# Antibody Fv designs against a Vibrio four helix bundle protein

Target, a four helix bundle protein from Vibrio: MDFERLKVWQKSMLICERVHELFRGSNEFALKDQVFRSALSIPFNIAEGEERFSAKEAIRFLYIAKGSAGELLTQLILSHRLGIIETKDFTQLEASIREVSKMIAGLIRSKSGALR

Starting Fv, with heavy (HC) and light (LC) chains each numbered sequentially: VH: EVQLVESGGDLVKPGGSLKLSCAASRFDFMFYPMSWVRQTPDKRLEWVATIFLKETDKYYPDSVKGRFTISRDNAKNTLYLQMSSLRSEDTAMYYCARQKNRVLAYWGQGTSVTVSS VL: DVVMTQTPLSLPVSLGDQASISCRSSQSLLGDDGNSYLHWYLQKPGQSPKVLMYKASNRASGVSDRFSGSGSGTDFTLKISRVEAEDLGVYFCSQQLSVQITFGAGTKLELK

The two are predicted to dock like this:
Amino acid sequence: MDFERLKVWQKSMLICERVHELFRGSNEFALKDQVFRSALSIPFNIAEGEERFSAKEAIRFLYIAKGSAGELLTQLILSHRLGIIETKDFTQLEASIREVSKMIAGLIRSKSGALR
Amino acid sequence: EVQLVESGGDLVKPGGSLKLSCAASRFDFMFYPMSWVRQTPDKRLEWVATIFLKETDKYYPDSVKGRFTISRDNAKNTLYLQMSSLRSEDTAMYYCARQKNRVLAYWGQGTSVTVSS
Amino acid sequence: DVVMTQTPLSLPVSLGDQASISCRSSQSLLGDDGNSYLHWYLQKPGQSPKVLMYKASNRASGVSDRFSGSGSGTDFTLKISRVEAEDLGVYFCSQQLSVQITFGAGTKLELK
């Protein structure tokens, strides 16, 4: 599959761009670094899985991507509680991340079905 | 359109070293496995190295394992091939290639390496 | 290593001819997704190789429908319905079932 055509990859890239915009001016360097790494990990592992040699390998990378989505959400919850990002921005990102996590789970199910 | 430009090819003596570069543009370099493929003087194609998205995830055929190192700098959109202990059979045109869906989908123009006494 | 055998090594043609190139692998190229990981590359004179067909039967972007690929497992064929001057060059088959990549020796398509 061409991962660039996957909606889940495209949406995860938009999350990365939005996160970069929101944290660009932050002086919370340790948190900012963690947020950027977790955000980038989502599309990175989706792409890695699609470039591998089996559905089993692809699923492994998709689980890593899903874990990164959860990690990012946690970091954004903390960022919101600390006042680093506003409620409107947090709410939009939370919805997007939860949608991407659900889409990853759907892709895992689809690839698991192909193994049977 | 994907653009790959190799450089660093030269004439070297046996036992020497050389570092090839491949400048990538017009695509999100960090999301693609990258390969080096060489074309020997008899026009045969031989795979030389592949690096996946993680820097530690590298693969080589036995003919170059231990002598060649593939690497990538995603910040500079650049792929590298460090060659050492060069032999006359390493003489070839070296191509940089981007993998896509387990296909060498885009190839550069190549850089020429000659290993000669 | 997976050995790729191409026949013929030289294929002289006239423009407008149909051409057929065979590729055989020493082991099955069938992946767990049901696709055969056999690809065709064309190297025109003075140029680098360029992907022509992938996964046996899929044309790369911009490739004429005069090209068709067939086969599964170990035996594969590339056909050109009407050879044009731009088709001349060397055709390589290649396998990429896993991380290792191997190539056939090439078939030179040239004018009689």
């Amino acid at each position: 599959m061409d991962f660039e055509r996957l909606k889940v990859w495209q949406k995860s890239m938009l999350i990365c761009e939005r996160v970069h915009e929101l944290f660009r001016g932050s002086n919370e360097f340790a948190l900012k670094d963690q947020v950027f790494r977790s955000a980038l990990s989502i599309p990175f592992n989706i792409a890695e899985g699609e470039e591998r040699f089996s559905a089993k390998e692809a699923i492994r990378f998709l689980y890593i991507a899903k874990g990164s989505a959860g990690e990012l959400l946690t970091q954004l919850i903390l960022s919101h509680r600390l006042g680093i990002i506003e409620t409107k921005d947090f709410t939009q990102l939370e919805a997007s991340i939860r949608e991407v996590s659900k889409m990853i789970a759907g892709l895992i199910r689809s690839k698991s079905g192909a193994l049977r | 359109e994907v653009q790959l430009v190799e450089s660093g090819g030269d004439l070297v003596k046996p036992g020497g070293s050389l570092k090839l570069s491949c400048a990538a543009s017009r695509f999100d370099f960090m999301f693609y496995p990258m390969s080096w493929v060489r074309q020997t003087p008899d026009k045969r194609l031989e795979w030389v190295a592949t690096i996946f998205l993680k820097e530690t995830d590298k693969y080589y055929p036995d003919s170059v394992k231990g002598r060649f190192t593939i690497s990538r700098d995603n910040a500079k959109n650049t792929l590298y091939l460090q060659m050492s202990s060069l032999r006359s059979e390493d003489t070839a045109m070296y191509y940089c290639a981007r993998q896509k869906n387990r296909v060498l989908a885009y190839w550069g123009q190549g850089t020429s390496v000659t290993v000669s006494s | 290593d997976v050995v790729m055998t191409q026949t013929p090594l030289s294929l002289p043609v006239s423009l407008g001819d149909q051409a057929s190139i065979s590729c055989r692998s020493s082991q099955s190229l069938l992946g767990d997704d049901g696709n055969s990981y056999l690809h065709w590359y064309l190297q025109k004179p003075g140029q680098s190789p360029k992907v022509l067909m992938y996964k046996a039967s899929n044309r790369a972007s911009g490739v004429s429908d005069r090209f068709s690929g067939s086969g599964s497992g170990t035996d594969f064929t590339l056909k050109i319905s009407r050879v044009e001057a731009e088709d001349l060059g060397v055709y390589f088959c290649s396998q990429q079932l896993s991380v290792q990549i191997t190539f056939g020796a090439g078939t030179k398509l040239e004018l009689k």

All structures and outcomes here are computed predictions, and none has been confirmed by experiment.

## CDR-H1, CDR-H2 and CDR-L3

With HC Tyr32 to Gln, HC Phe52 to Leu and LC Val99 to Leu, predicted binding suffers greatly. Originally, HC Tyr32 contacts target Phe3 and hydrogen-bonds to Glu4, HC Phe52 lies against target Arg52 and Phe53, and LC Val99 also meets Phe53. The variant cannot be placed reliably. Losing both aromatic rings may be responsible, but no replacement is isolated.

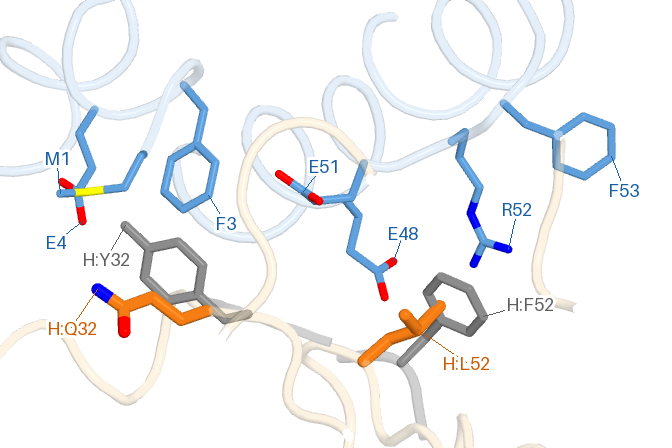
HC Phe52 to Leu and Tyr32 to Gln (old side chains gray, new orange), with target residues in blue, including Phe3, Glu4, Arg52 and Phe53. Each close-up shows one of several predicted models, with close polar atoms joined by dashes; the text counts only contacts that most of the models share.

The next design models HC Phe31 to Tyr with LC Ser98 to Val, which appears to impair binding severely. HC Phe31 sits among target Phe3, Trp9, Met13, Pro43, Phe44 and Ala47, while LC Ser98 only grazes target Phe53. No dependable complex emerges, possibly because the nonpolar patch accommodates a hydroxyl poorly.

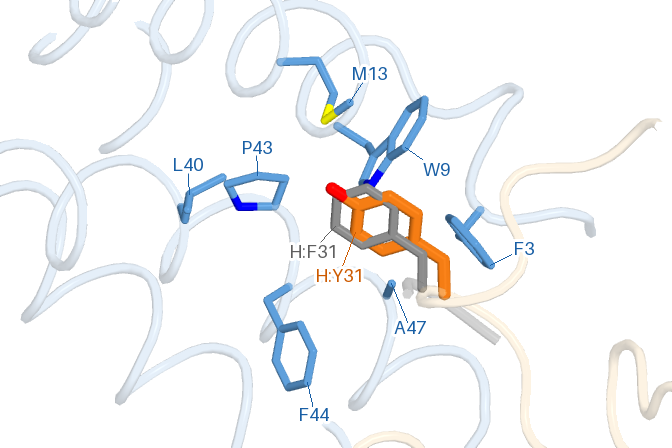
HC Phe31 to Tyr, with target Phe3, Trp9, Met13 and Phe44.

The design with HC Tyr32 to Arg and LC Val99 to Pro looks like a better predicted binder than the start. HC Arg32 keeps the contact with target Phe3 and forms salt bridges to Asp2, Glu4 and Glu51, while HC Lys100 loses its bridges to the first two. LC Pro99 meets target Phe53 as valine did, and LC Asp32 gains contact with target Ala55 and Leu115. Arginine plausibly suits the acidic cluster, though proline may contribute. Both are carried forward.

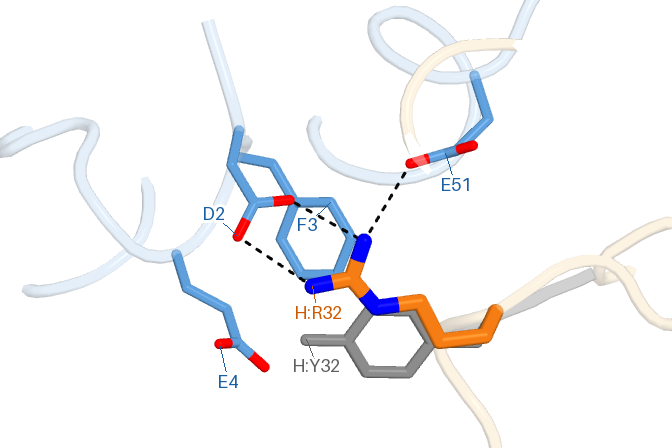
HC Tyr32 to Arg, with target Asp2, Phe3, Glu4 and Glu51.

The HC Phe52 to Trp design is predicted to engage the target less strongly than the best design so far. The larger ring retains target Arg52 and Phe53 and also reaches Glu48 and Glu51. The added contact does not help, perhaps because it crowds these charged residues.

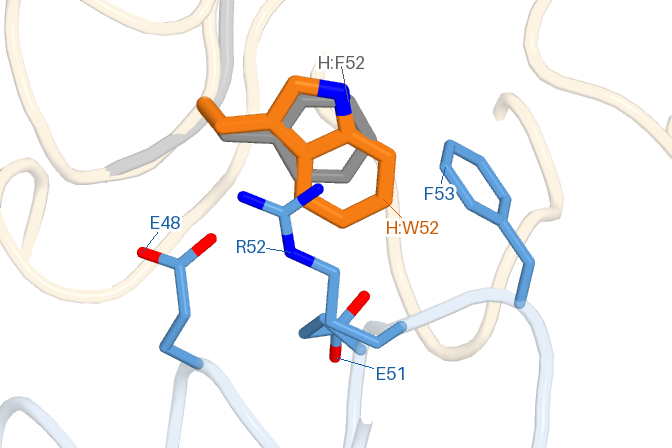
HC Phe52 to Trp, with target Glu48, Glu51, Arg52 and Phe53.

For HC Phe31 to Asn, the modeled interface binds far worse. The new contacts are uncertain, but a small polar amide probably cannot fill the hydrophobic patch that the phenyl ring occupied.

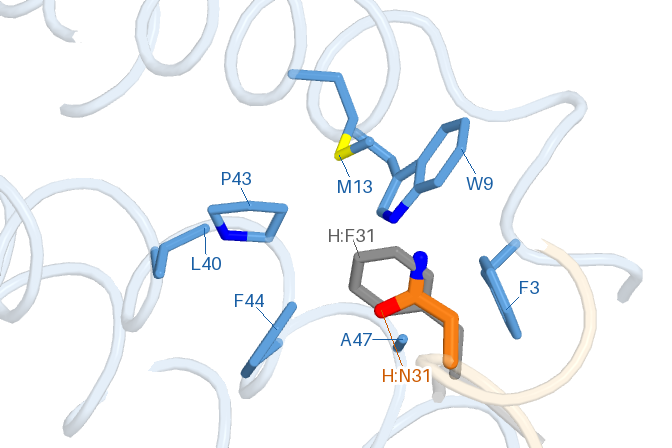
HC Phe31 to Asn, with target Phe3, Trp9, Met13 and Phe44.

Combining HC Phe31 to Trp, Phe52 to Tyr and Leu53 to Val performs far worse in prediction than the best design so far. Both aromatic side chains grow, while HC Leu53, which rested against target Phe44, Ala47 and Glu48, is shortened. A shape mismatch is plausible, but no reliable structure shows one.

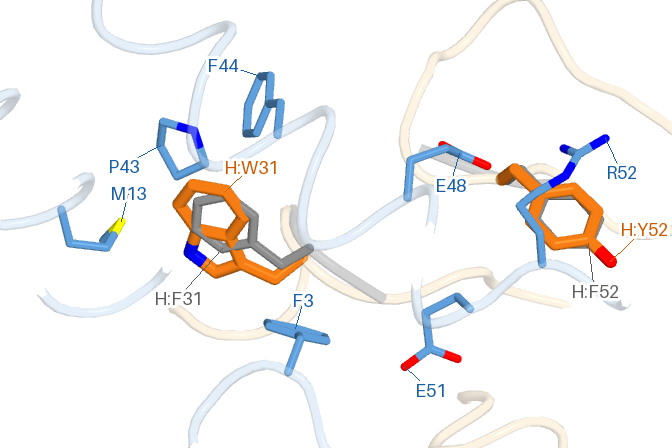
HC Phe31 to Trp and Phe52 to Tyr, with target Phe3, Phe44, Glu48 and Arg52.

With HC Phe31 to Leu, Phe52 to Trp and Asp57 to Leu, predicted binding falls sharply. Removing HC Asp57 relieves a like-charge approach to target Glu48 but sacrifices a salt bridge to Arg52. The tryptophan was already unfavorable alone, and the complex is too uncertain to apportion the loss.

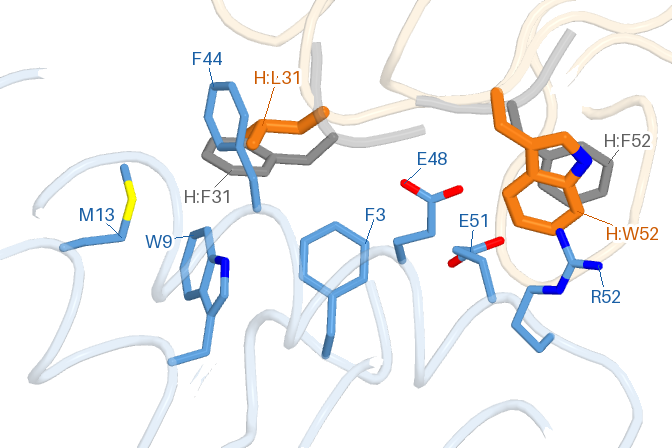
HC Phe31 to Leu and Phe52 to Trp, with target Trp9, Phe44, Glu48 and Arg52.

## Around target Glu51 and Phe53

HC Gln99 to His, in CDR-H3, is modeled next and appears to enhance binding. Either residue only brushes target Glu51, so direct contacts do not explain the gain. The effect may be indirect: HC Arg102 gains a backbone hydrogen bond to target Glu51, and LC Asp32 bonds to the backbone of target Lys56. The histidine is kept.

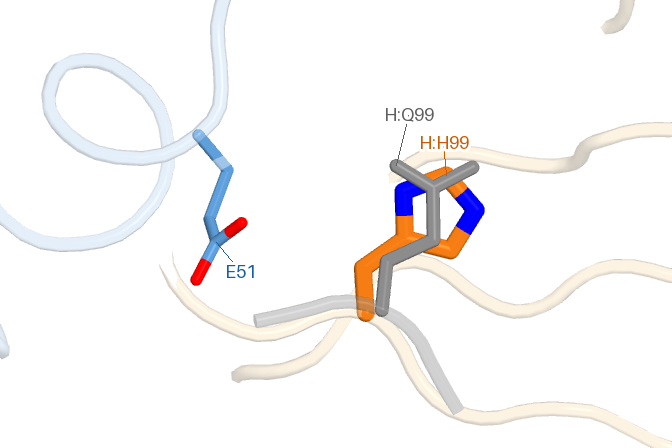
HC Gln99 to His, with target Glu51.

The design with HC Pro33 to Ala, LC Gln96 to Leu and LC Ser98 to Thr looks like a better predicted binder than the best design so far. HC Ala33 still touches target Glu51 and adds a backbone hydrogen bond to it, plausibly through the amide hydrogen that proline lacks. LC Leu96 reaches target Phe53, where glutamine made no lasting contact, and LC Thr98 stays peripheral. HC Lys54 gains a backbone hydrogen bond to target Glu48, while some bonds from HC Tyr59 and Arg102 disappear. All three replacements are kept, their separate shares unknown.

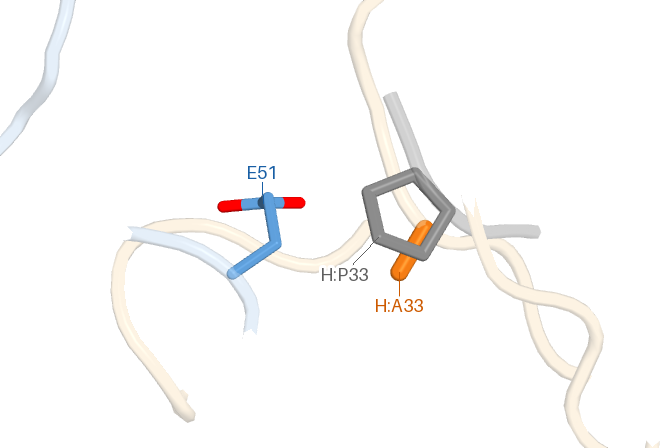
HC Pro33 to Ala, with target Glu51.

The HC Phe52 to Glu design is predicted to engage the target far less strongly than the best design so far. Its placement is unresolved. The likely costs are lost ring packing against target Arg52 and Phe53 and a negative charge near target Glu48 and Glu51.

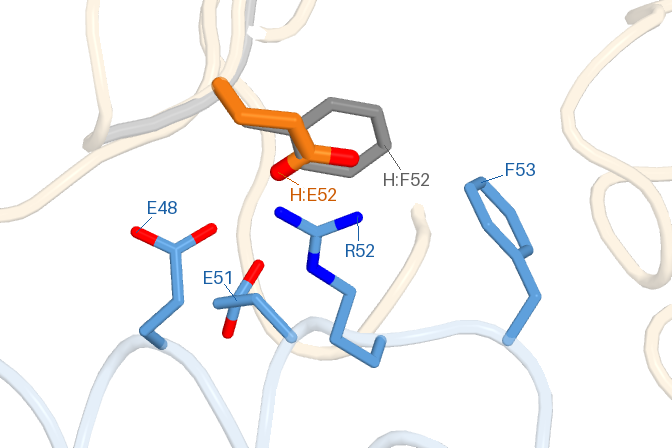
HC Phe52 to Glu, with target Glu48, Glu51, Arg52 and Phe53.

## The target's termini and helical face

For HC Leu53 to Pro, Lys100 to Ser and Asn101 to Ser, the modeled interface binds better. HC Pro53 retains target Phe44, Glu48 and Glu51 but gives up Ala47. HC Ser100 hydrogen-bonds to target Asp2, which lysine merely touched, and HC Ser101 bonds to the backbone of target Met1 and Asp2 rather than Met1 and Glu50. LC Gly31 gains a backbone hydrogen bond to target Arg116. Small hydroxyl side chains may fit the N-terminus well, though their effect is not isolated. All three replacements are carried forward.

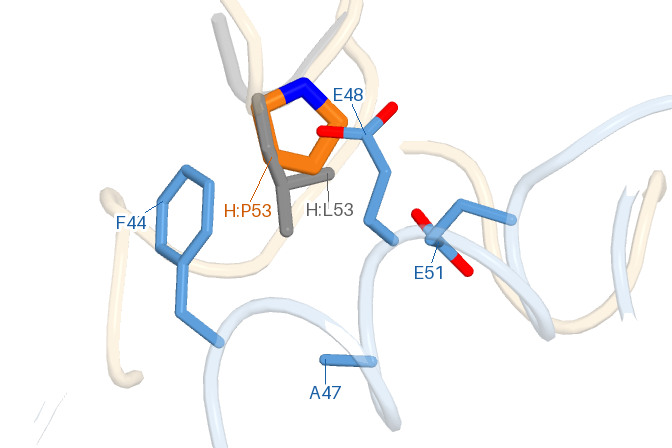
HC Leu53 to Pro, with target Phe44, Ala47, Glu48 and Glu51.

Combining HC Phe31 to Trp, HC Ser100 to Gly and LC Leu30 to Glu performs far worse in prediction than the best design so far. Tryptophan stays in the hydrophobic patch but trades target Trp9 for Pro43, and glycine loses the bond to target Asp2. LC Glu30 loses leucine's contact with target Arg116, and neighboring backbone bonds to that residue vanish too. Any of these losses could matter.

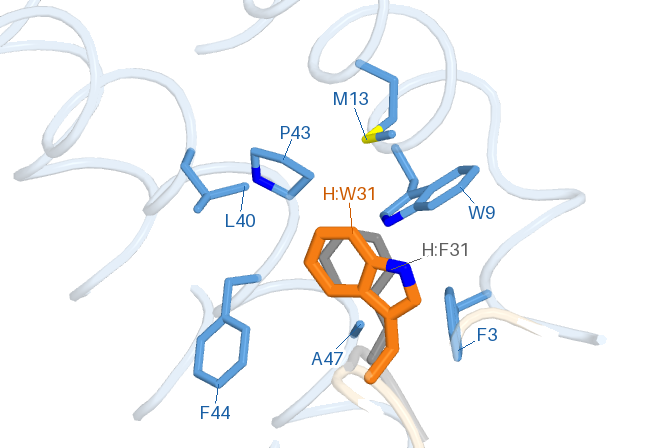
HC Phe31 to Trp, with target Phe3, Trp9, Pro43 and Phe44.

With HC Phe52 to Met, HC Pro53 to Leu and LC Leu97 to Tyr, predicted binding is essentially unaffected. Methionine preserves contact with target Glu51, Arg52 and Phe53, leucine regains target Ala47, and LC position 97 remains marginal. Losses elsewhere, including the HC Arg32 bridge to target Glu51, may offset any gain. These replacements are not kept.

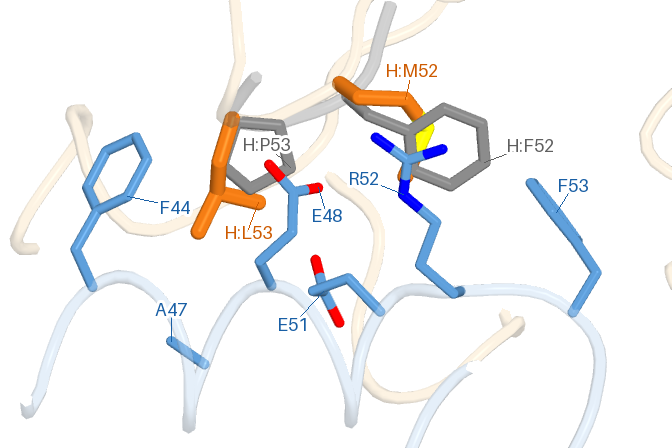
HC Pro53 to Leu and Phe52 to Met, with target Phe44, Ala47, Arg52 and Phe53.

Modeling HC Phe31 to Leu, HC Arg32 to Lys and LC Ile101 to Val suggests severely impaired binding. Leucine loses target Trp9, Met13 and Leu40, lysine bridges target Asp2 and Glu4 but not Glu51, and valine no longer holds target Phe53. Each smaller side chain makes fewer contacts, and the losses may add up.

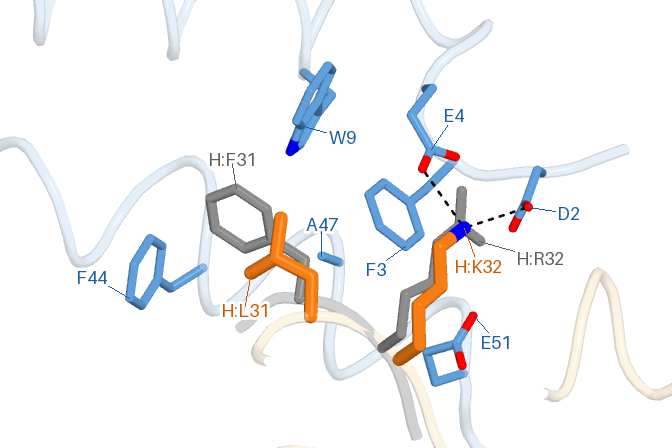
HC Phe31 to Leu and Arg32 to Lys, with target Asp2, Glu4, Trp9 and Glu51.

## The whole interface

The best design overall carries HC Arg32, Ala33, Pro53, His99, Ser100 and Ser101 with LC Leu96, Thr98 and Pro99, and is predicted to bind far better than the start.

Its sequence: VH: EVQLVESGGDLVKPGGSLKLSCAASRFDFMFRAMSWVRQTPDKRLEWVATIFPKETDKYYPDSVKGRFTISRDNAKNTLYLQMSSLRSEDTAMYYCARHSSRVLAYWGQGTSVTVSS VL: DVVMTQTPLSLPVSLGDQASISCRSSQSLLGDDGNSYLHWYLQKPGQSPKVLMYKASNRASGVSDRFSGSGSGTDFTLKISRVEAEDLGVYFCSQLLTPQITFGAGTKLELK

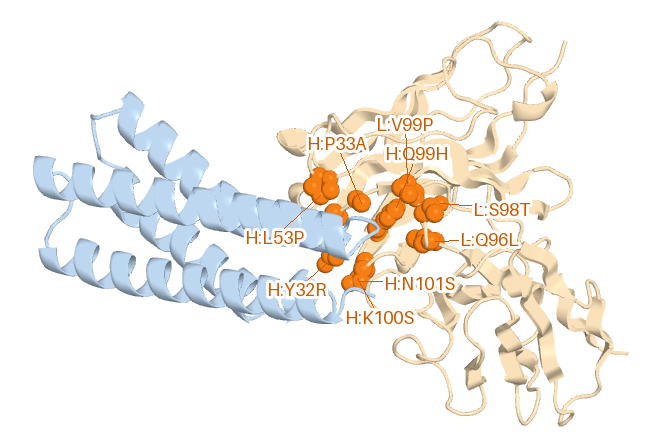
The final complex, with the target pale blue, the binder pale orange and replaced side chains as orange spheres.

The predictions favor phenylalanine at HC 31 for the target's hydrophobic patch, arginine at HC 32 for its acidic cluster, and phenylalanine, or possibly methionine, at HC 52. Favored designs surround target Phe53 with HC His99 and Arg102 and nonpolar LC Leu96, Pro99 and Ile101. They also offer a free backbone amide at HC 33 to target Glu51, small polar side chains at HC 100 and 101 to the N-terminus, and the LC 30 to 32 backbone to target Arg116.

The predictions disfavor tryptophan or glutamate at HC 52 and every design that replaces HC Phe31, although only asparagine is tested there alone.